# Tuning a helical minibinder against an Acb2/Tad1 protein

The starting design was a 77-residue minibinder that laid two helices against a mostly helical face of its target, an Acb2/Tad1 hairpin domain-containing protein.

Target sequence: MKDQMVDSGSDQRTANNTMRHQYRVLSDEEKARMSAIKDKGAELLALIESCGSSRELSIAKTKTEEAVMWAVKHVTA

Starting binder: DDLEEALAELIEDAVRIFIRGVRDLIRTGSSSEDIRDFAYDQLRFAREFLGSFPNEDIRDRGETFVRAMEDFVRANQ

Computed backbone of the complex, before any changes:
Amino acid sequence: MKDQMVDSGSDQRTANNTMRHQYRVLSDEEKARMSAIKDKGAELLALIESCGSSRELSIAKTKTEEAVMWAVKHVTA
Amino acid sequence: DDLEEALAELIEDAVRIFIRGVRDLIRTGSSSEDIRDFAYDQLRFAREFLGSFPNEDIRDRGETFVRAMEDFVRANQ
């Protein structure tokens, strides 16, 4: 009955967090997804850099990296 | 393990993105006010991103980085 998945991701079946983090090996699918996300981010960064150098482009690069970090974090959850 | 390494890497990425962003803004001639605005925006990102890690030890490392960023902002105003 503890289907409190609405508690988002941690799987509060109560005791799982410590065991999962201590022994979590990322699957091949998870690794591939992380790599794909990072690759697309790198492509966008390269395109932004090809446009020149400016305050706006520097901010765009930072935001691109942040977006990749958020998506990668989700995959590792 | 794979998960702990991935999470530690994300913390290091947050640090690098912050430093690189400041350097880029300085290089492009951004005003002190624009650099401060960027740093505050990055603090908001860091607090949200690093504060949501499931592992207490990782969260503690994230808090240390956030405090260092706060100190950096104060020292460079």

The binder's Leu10, Phe45 and Phe49 gathered around target Met69, with the phenylalanines also touching target Trp70. Farther along, the binder's Arg20, Asp24, Asp34 and Asp41 formed salt bridges with the target's Glu65, Lys61, Arg55 and Lys63, respectively. Near the binder's N-terminus, Asp2 and Leu3 rested against a target loop running through Arg24 and Leu26.

Nothing here was measured: the structures were computed, and each change in binding reflects how a prediction rated that variant's interface. Every trial made replacements in the best design so far, called the template.

## Trial 1: Arg20→Trp/Asp34→Tyr

Arg20→Trp/Asp34→Tyr was predicted to weaken binding severely. The original side chains had paired with target Glu65 and Arg55, and the variant could not be placed on the target with confidence. Trading complementary charges for bulky aromatics was a likely cause, though neither replacement was tested alone.

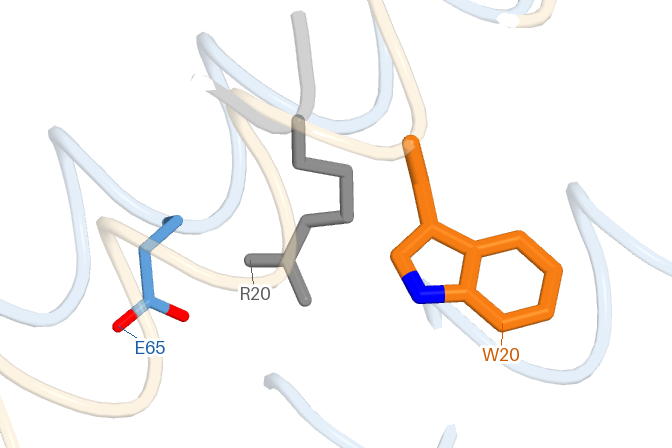
Arg20→Trp beside target Glu65, with the old side chain in gray, the new one in orange and the target's residues in blue. In every panel, a dashed line is a polar contact in that particular model; the description keeps to bonds found in a majority of the models.

## Trial 2: Thr28→Ala/Phe49→Met

The predicted effect of Thr28→Ala/Phe49→Met was strongly negative. Alanine gave up threonine's contact with target Ser54, while methionine kept target Met69 and Trp70 but lost Lys73. A flexible chain may have filled this patch less well than a flat ring, although either replacement could have been responsible.

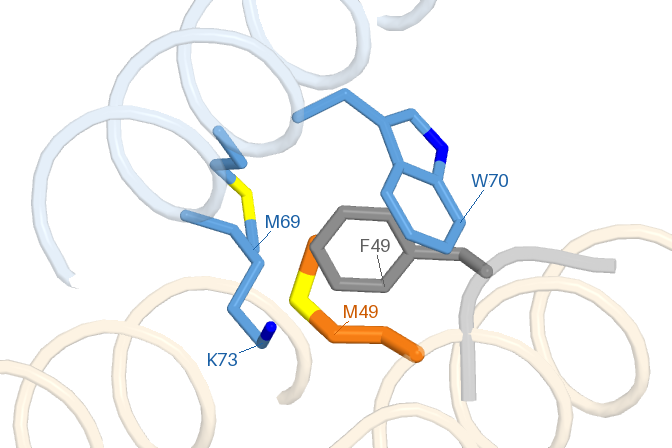
Phe49→Met with target Met69, Trp70 and Lys73.

## Trial 3: Leu10→Phe/Phe49→Leu

Leu10→Phe/Phe49→Leu was predicted to weaken binding. The binder's Phe10 touched the same residues as the leucine before it, while its smaller Leu49 no longer reached target Met69. Binder Asp2 also lost its salt bridge to target Lys31. Adding a ring on one helix apparently did not make up for removing one from the other.

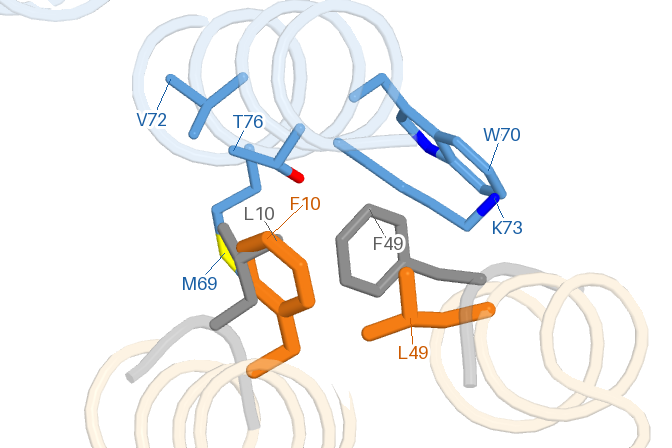
Leu10→Phe/Phe49→Leu among target Met69, Trp70, Val72, Lys73 and Thr76.

## Trial 4: Asp24→Glu

On its own, Asp24→Glu was predicted to strengthen binding. Glutamate preserved the salt bridge to target Lys61 and added a hydrogen bond to target Ser58, while binder Arg20 gained one to target Thr62. The extra methylene probably let the same charge reach more partners. This variant became the template.

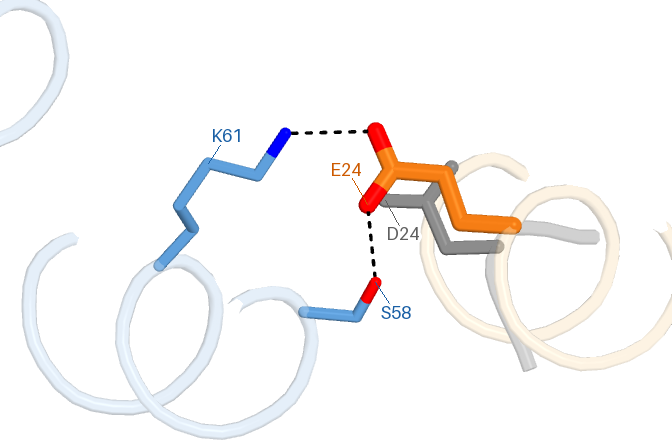
Asp24→Glu near target Ser58 and Lys61.

## Trial 5: Asp1→Asn/Gln42→Glu

Asp1→Asn/Gln42→Glu had a positive predicted effect. Where aspartate had only grazed the target loop, asparagine hydrogen-bonded to the backbone of target Gln22 and lay against Tyr23. Binder position 42 exchanged a hydrogen bond to target Glu66 for a close approach of like charges, which is normally unfavorable. The loop contacts offered the easier explanation, but the two effects could not be separated. Both replacements were carried forward.

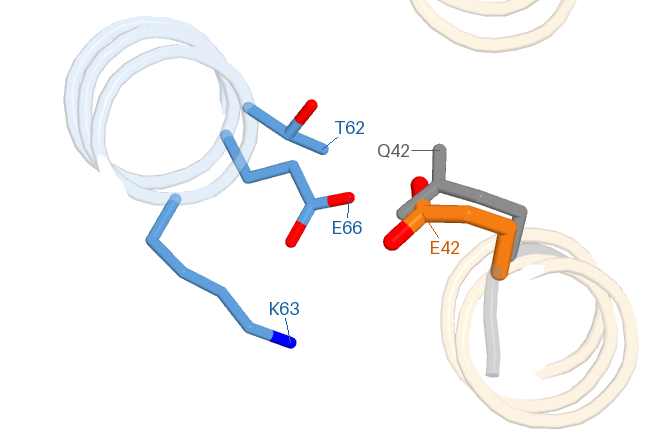
Gln42→Glu with target Thr62, Lys63 and Glu66.

## Trial 6: Glu9→Ala/Glu24→Asp

With Glu9→Ala/Glu24→Asp, binding was predicted to weaken. Alanine removed a salt bridge to target Lys38, and the return to aspartate gave up the hydrogen bond to target Ser58. This agreed with the earlier preference for glutamate at binder position 24, but left the value of its Glu9 uncertain.

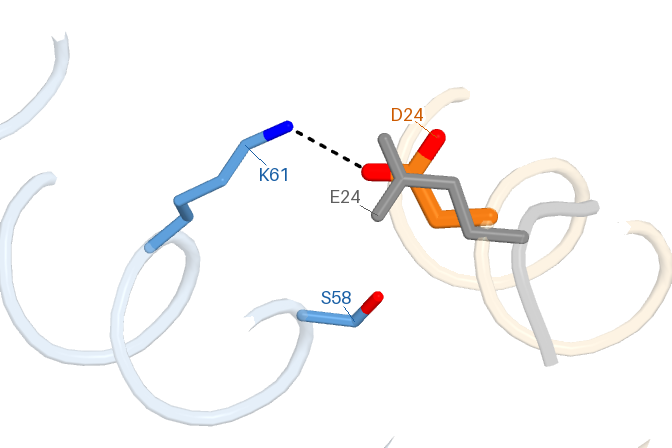
Glu24→Asp beside target Ser58 and Lys61.

## Trial 7: Asp13→Met/Ser30→Trp

Asp13→Met/Ser30→Trp had a large negative predicted effect. Methionine stayed against target Met69, and tryptophan added packing with target Arg55 and Ile59. However, binder Arg16 lost its salt bridge to target Glu65, and hydrogen bonds to target Thr62 and Leu26 disappeared. The added nonpolar surface may have been a poor trade for those polar links.

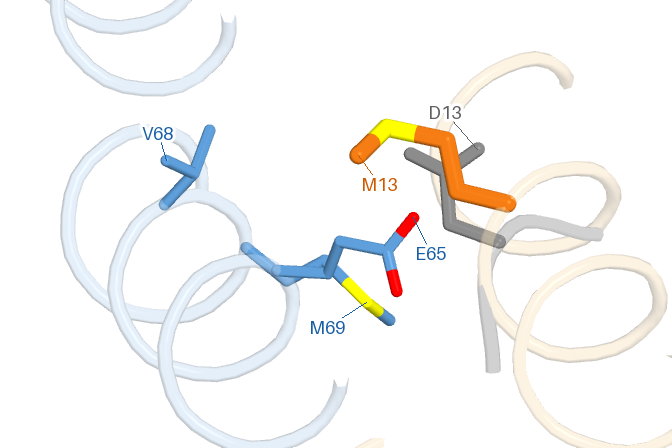
Asp13→Met near target Glu65, Val68 and Met69.

## Trial 8: Leu3→Pro/Arg16→Ile

Binding was predicted to weaken sharply with Leu3→Pro/Arg16→Ile. Proline, which has no amide hydrogen and restricts the backbone, lost leucine's main-chain hydrogen bond with target Arg24 and its contact with target Thr76. Next door, binder Asp2 let go of target Leu26 and Lys31. Isoleucine also removed the salt bridge to target Glu65, so both sites plausibly contributed.

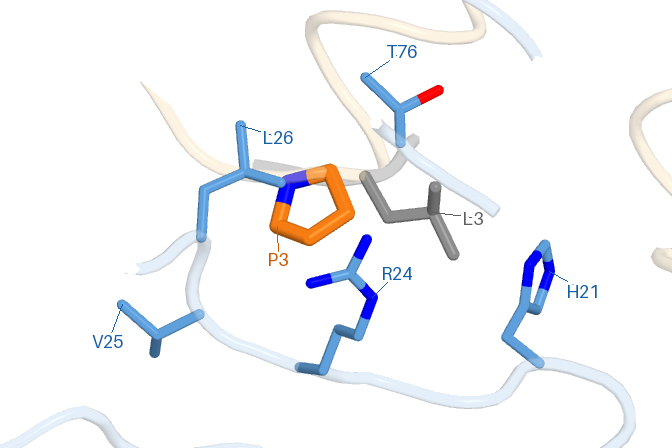
Leu3→Pro with target Arg24, Val25, Leu26 and Thr76.

## Trial 9: Asn1→Met/Ala6→Asp

For Asn1→Met/Ala6→Asp, the predicted effect was strongly negative. Methionine lost the hydrogen bond to target Gln22, and binder Asp2 again parted from target Leu26 and Lys31. The new aspartate brushed the target's nonpolar Leu26 and Met34, probably an uncomfortable setting for a charge that prefers water.

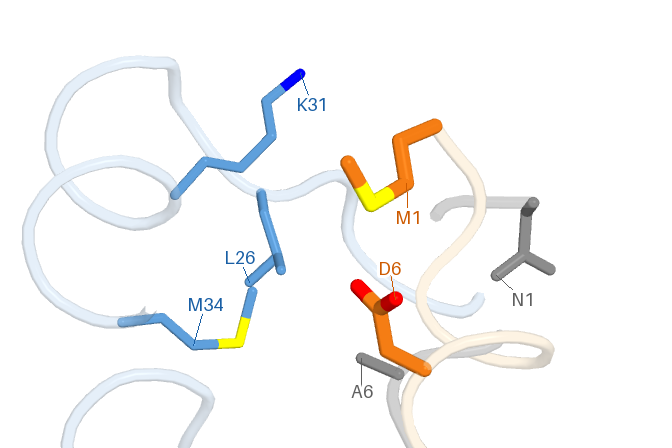
Asn1→Met/Ala6→Asp near target Leu26, Lys31 and Met34, with the old binder overlaid on the new pose.

## Trial 10: Leu10→Gln/Glu24→Leu

Leu10→Gln/Glu24→Leu was predicted to weaken binding. Glutamine found a hydrogen bond to target Thr76 but withdrew from Met69 and Lys73. Leucine touched target Ser58, yet could neither hydrogen-bond to it nor pair with target Lys61. Each replacement seemed to bring the opposite chemistry to what its site favored.

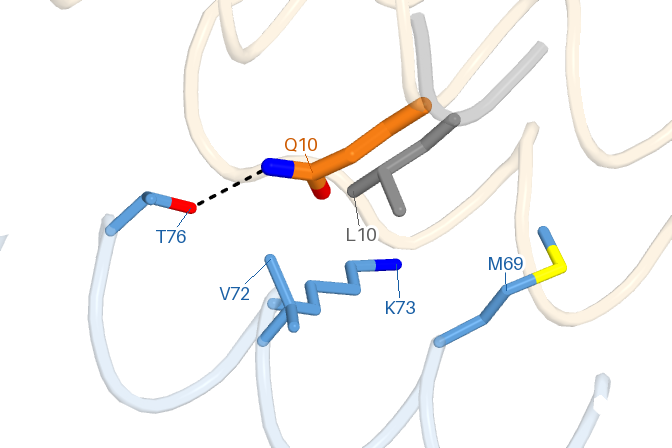
Leu10→Gln among target Met69, Val72, Lys73 and Thr76.

## Trial 11: Thr28→Leu

Thr28→Leu left predicted binding about the same. Leucine settled against target Ser53 and Ser54, in a loop that threonine had only skimmed, while binder Asp2 lost its hydrogen bond to target Leu26. Extra packing at this edge seemed to offer little net benefit, and the template kept threonine.

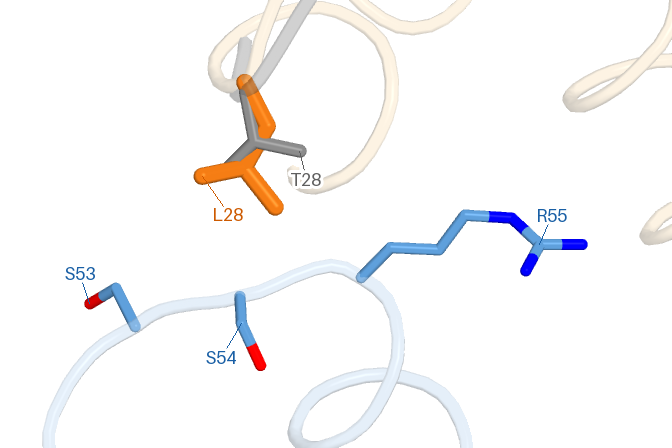
Thr28→Leu beside target Ser53, Ser54 and Arg55.

## Trial 12: Ala6→Val/Leu7→Glu

The predicted effect of Ala6→Val/Leu7→Glu was positive. Valine nestled against target Met34 and Thr76, which alanine had hardly reached, whereas glutamate made no lasting target contact. Binder Asp2 gained a main-chain hydrogen bond with target Arg24, and binder Asp41 paired with target Lys63. Valine plausibly filled a small gap, though an indirect contribution from glutamate remained possible. Both replacements entered the template.

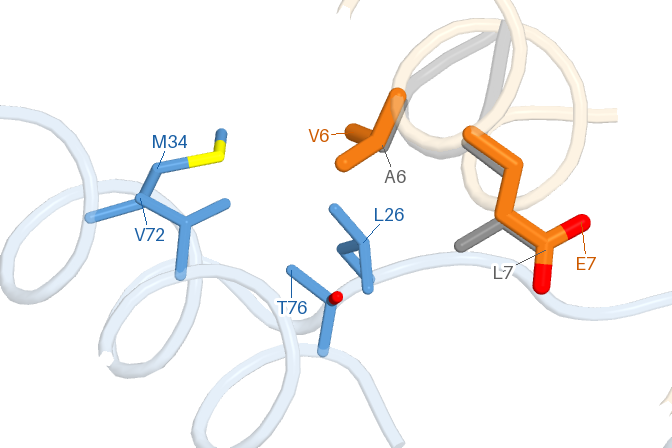
Ala6→Val/Leu7→Glu with target Leu26, Met34, Val72 and Thr76.

## Trial 13: Asn1→Tyr

Asn1→Tyr had an essentially neutral predicted effect. Asparagine's hydrogen bonds to the target backbone at Gln22 and Arg24 gave way to packing against target Leu26 and Met34, and binder Asp2 lost some of its hold on the loop. The gains and losses may have cancelled, and asparagine stayed.

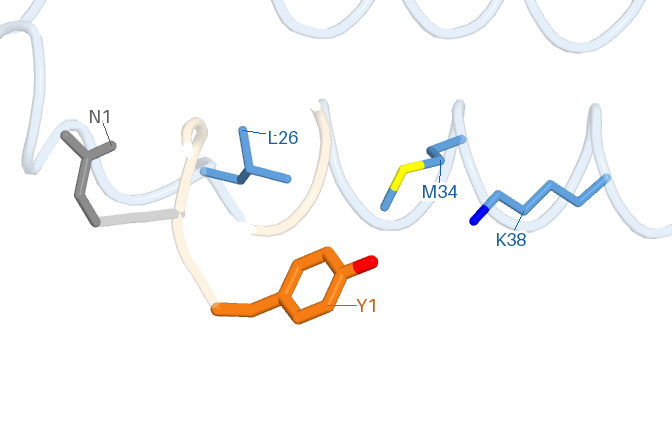
Asn1→Tyr near target Leu26, Met34 and Lys38, with the old binder overlaid on the new pose.

## Trial 14: Pro54→Leu

Predicted binding hardly moved with Pro54→Leu. Neither residue held a consistent contact with the target from this binder loop, which probably explained the indifference. The template was unchanged.

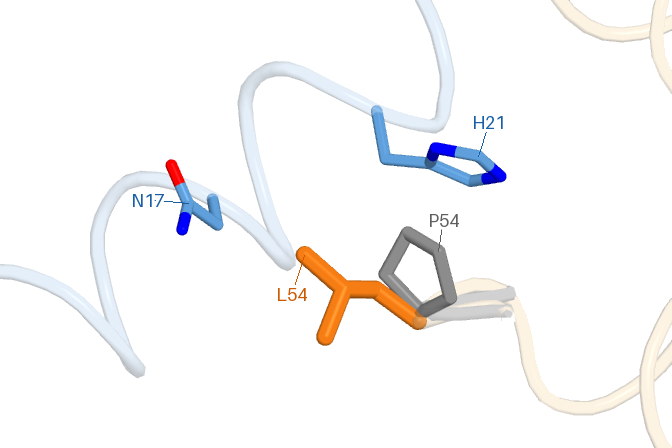
Pro54→Leu shown with target Asn17 and His21.

## Trial 15: Leu3→Gln

Leu3→Gln made no clear difference to predicted binding. Glutamine retained the main-chain hydrogen bond with target Arg24 and added bonds to the backbone of target Arg24 and Thr76, while binder Asp2 lost its own bond to that arginine. New hydrogen bonds must compete with water, which may have limited their value. The replacement was not kept.

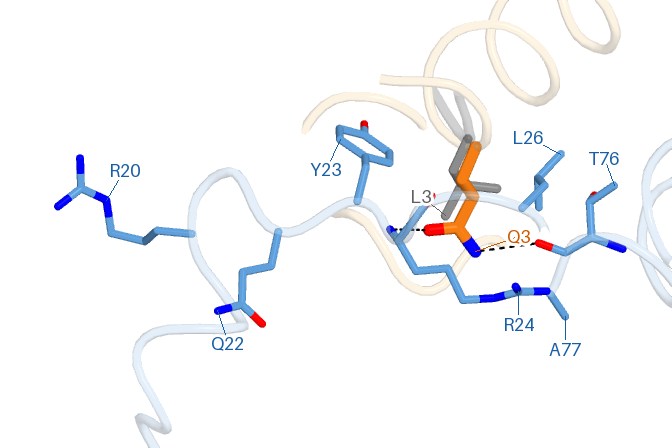
Leu3→Gln among target Tyr23, Arg24, Leu26 and Thr76.

## Trial 16: Val6→Asn/Arg16→His

Val6→Asn/Arg16→His was predicted to weaken binding. Polar asparagine made only glancing contact with target Met34 and Thr76, where valine had packed. Histidine, shorter than arginine and usually neutral, did not maintain the salt bridge to target Glu65. Either loss could have accounted for the decline.

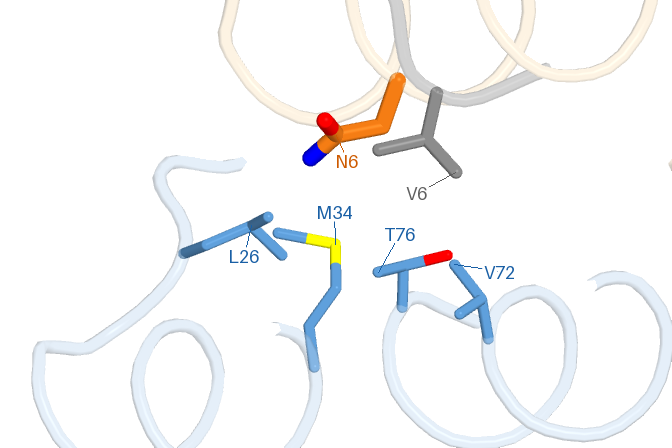
Val6→Asn with target Leu26, Met34, Val72 and Thr76.

## Trial 17: Asp34→Ala/Phe38→Ile

Together, Asp34→Ala/Phe38→Ile were predicted to weaken binding greatly. Alanine removed the salt bridge to target Arg55, and isoleucine leaned on target Ile59 where phenylalanine had met Thr62. Both variants lacking binder Asp34 had fared very poorly, suggesting that its charge mattered, although each carried a second replacement.

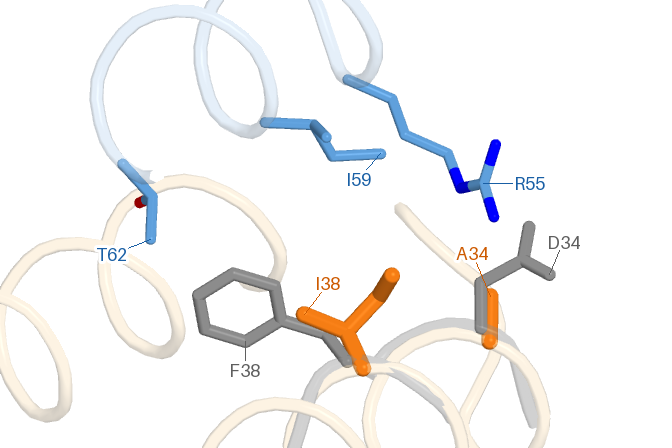
Asp34→Ala/Phe38→Ile beside target Arg55, Ile59 and Thr62.

## Trial 18: Ile17→Arg/Pro54→Thr

Ile17→Arg/Pro54→Thr had a negative predicted effect. Arginine formed salt bridges with target Glu65 and Glu66 and a hydrogen bond to the Thr62 backbone, while threonine found no stable partner. However, binder Arg16 lost target Glu65, and binder Asp13 lost target Met69. The adjacent arginines may have competed, but the contacts did not clearly explain the result.

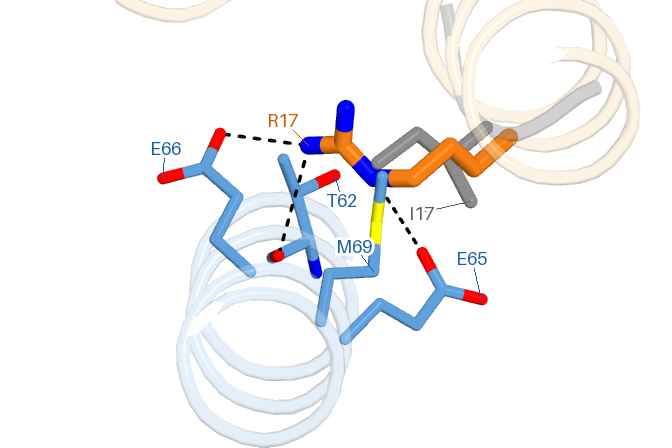
Ile17→Arg among target Thr62, Glu65, Glu66 and Met69.

## Trial 19: Glu24→Arg

The charge reversal Glu24→Arg was predicted to weaken binding. Arginine reached target Thr62 and Glu65, but put a positive charge next to target Lys61, glutamate's former partner. Binder Arg16 also lost its bridge to target Glu65. Repulsion and the loss of established pairs probably outweighed the new bonds.

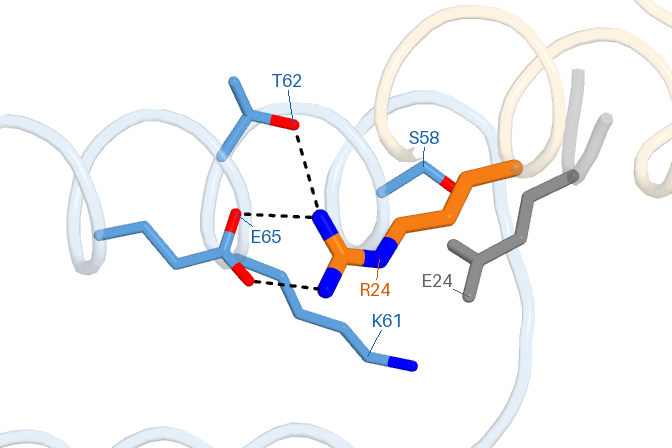
Glu24→Arg with target Ser58, Lys61, Thr62 and Glu65.

## The final design: Asp1→Asn/Ala6→Val/Leu7→Glu/Asp24→Glu/Gln42→Glu

The best design was the template from trial 12, which also carried the replacements from trials 4 and 5. Its interface was modelled with confidence, and its predicted binding was far stronger than at the start.

Final binder: NDLEEVEAELIEDAVRIFIRGVRELIRTGSSSEDIRDFAYDELRFAREFLGSFPNEDIRDRGETFVRAMEDFVRANQ

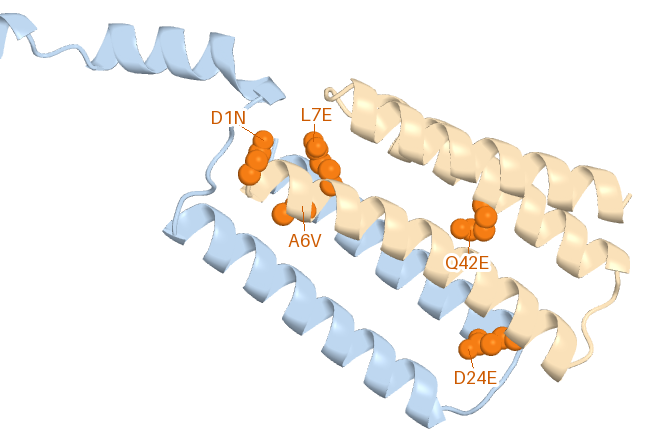
The whole final complex, with the target in pale blue, the binder in pale orange and side chains that differ from the start as orange spheres.

## What this target wants from a binder

The predictions favored a nonpolar center, with binder Leu10, Phe45 and Phe49 covering the target's Met69, Trp70, Val72 and Lys73. Flanking it, the binder's compact Val6 met target Met34 and Thr76, its Ile17 lay against target Glu65 and Glu66, and its Phe38 covered target Thr62.

Around that packing, they favored matched charges: acids at binder positions 2, 9, 24 and 34 facing target Lys31, Lys38, Lys61 and Arg55, and arginines at 16 and 20 facing target Glu65. Binder Asp41 and Glu42 both ended up paired with target Lys63. The cleanest evidence was at binder position 24, where glutamate outperformed both aspartate and arginine in single replacements. Most other preferences were inferred from paired changes or from contacts alone.

The binder's N-terminus held the target loop largely through backbone hydrogen bonds, and tolerated tyrosine at position 1 or glutamine at 3. The predictions argued against proline at 3, polar side chains at 6 or 10, arginine at 17, and giving up the rings at 38 and 49. They also discouraged sacrificing established salt bridges for extra bulk or new contacts.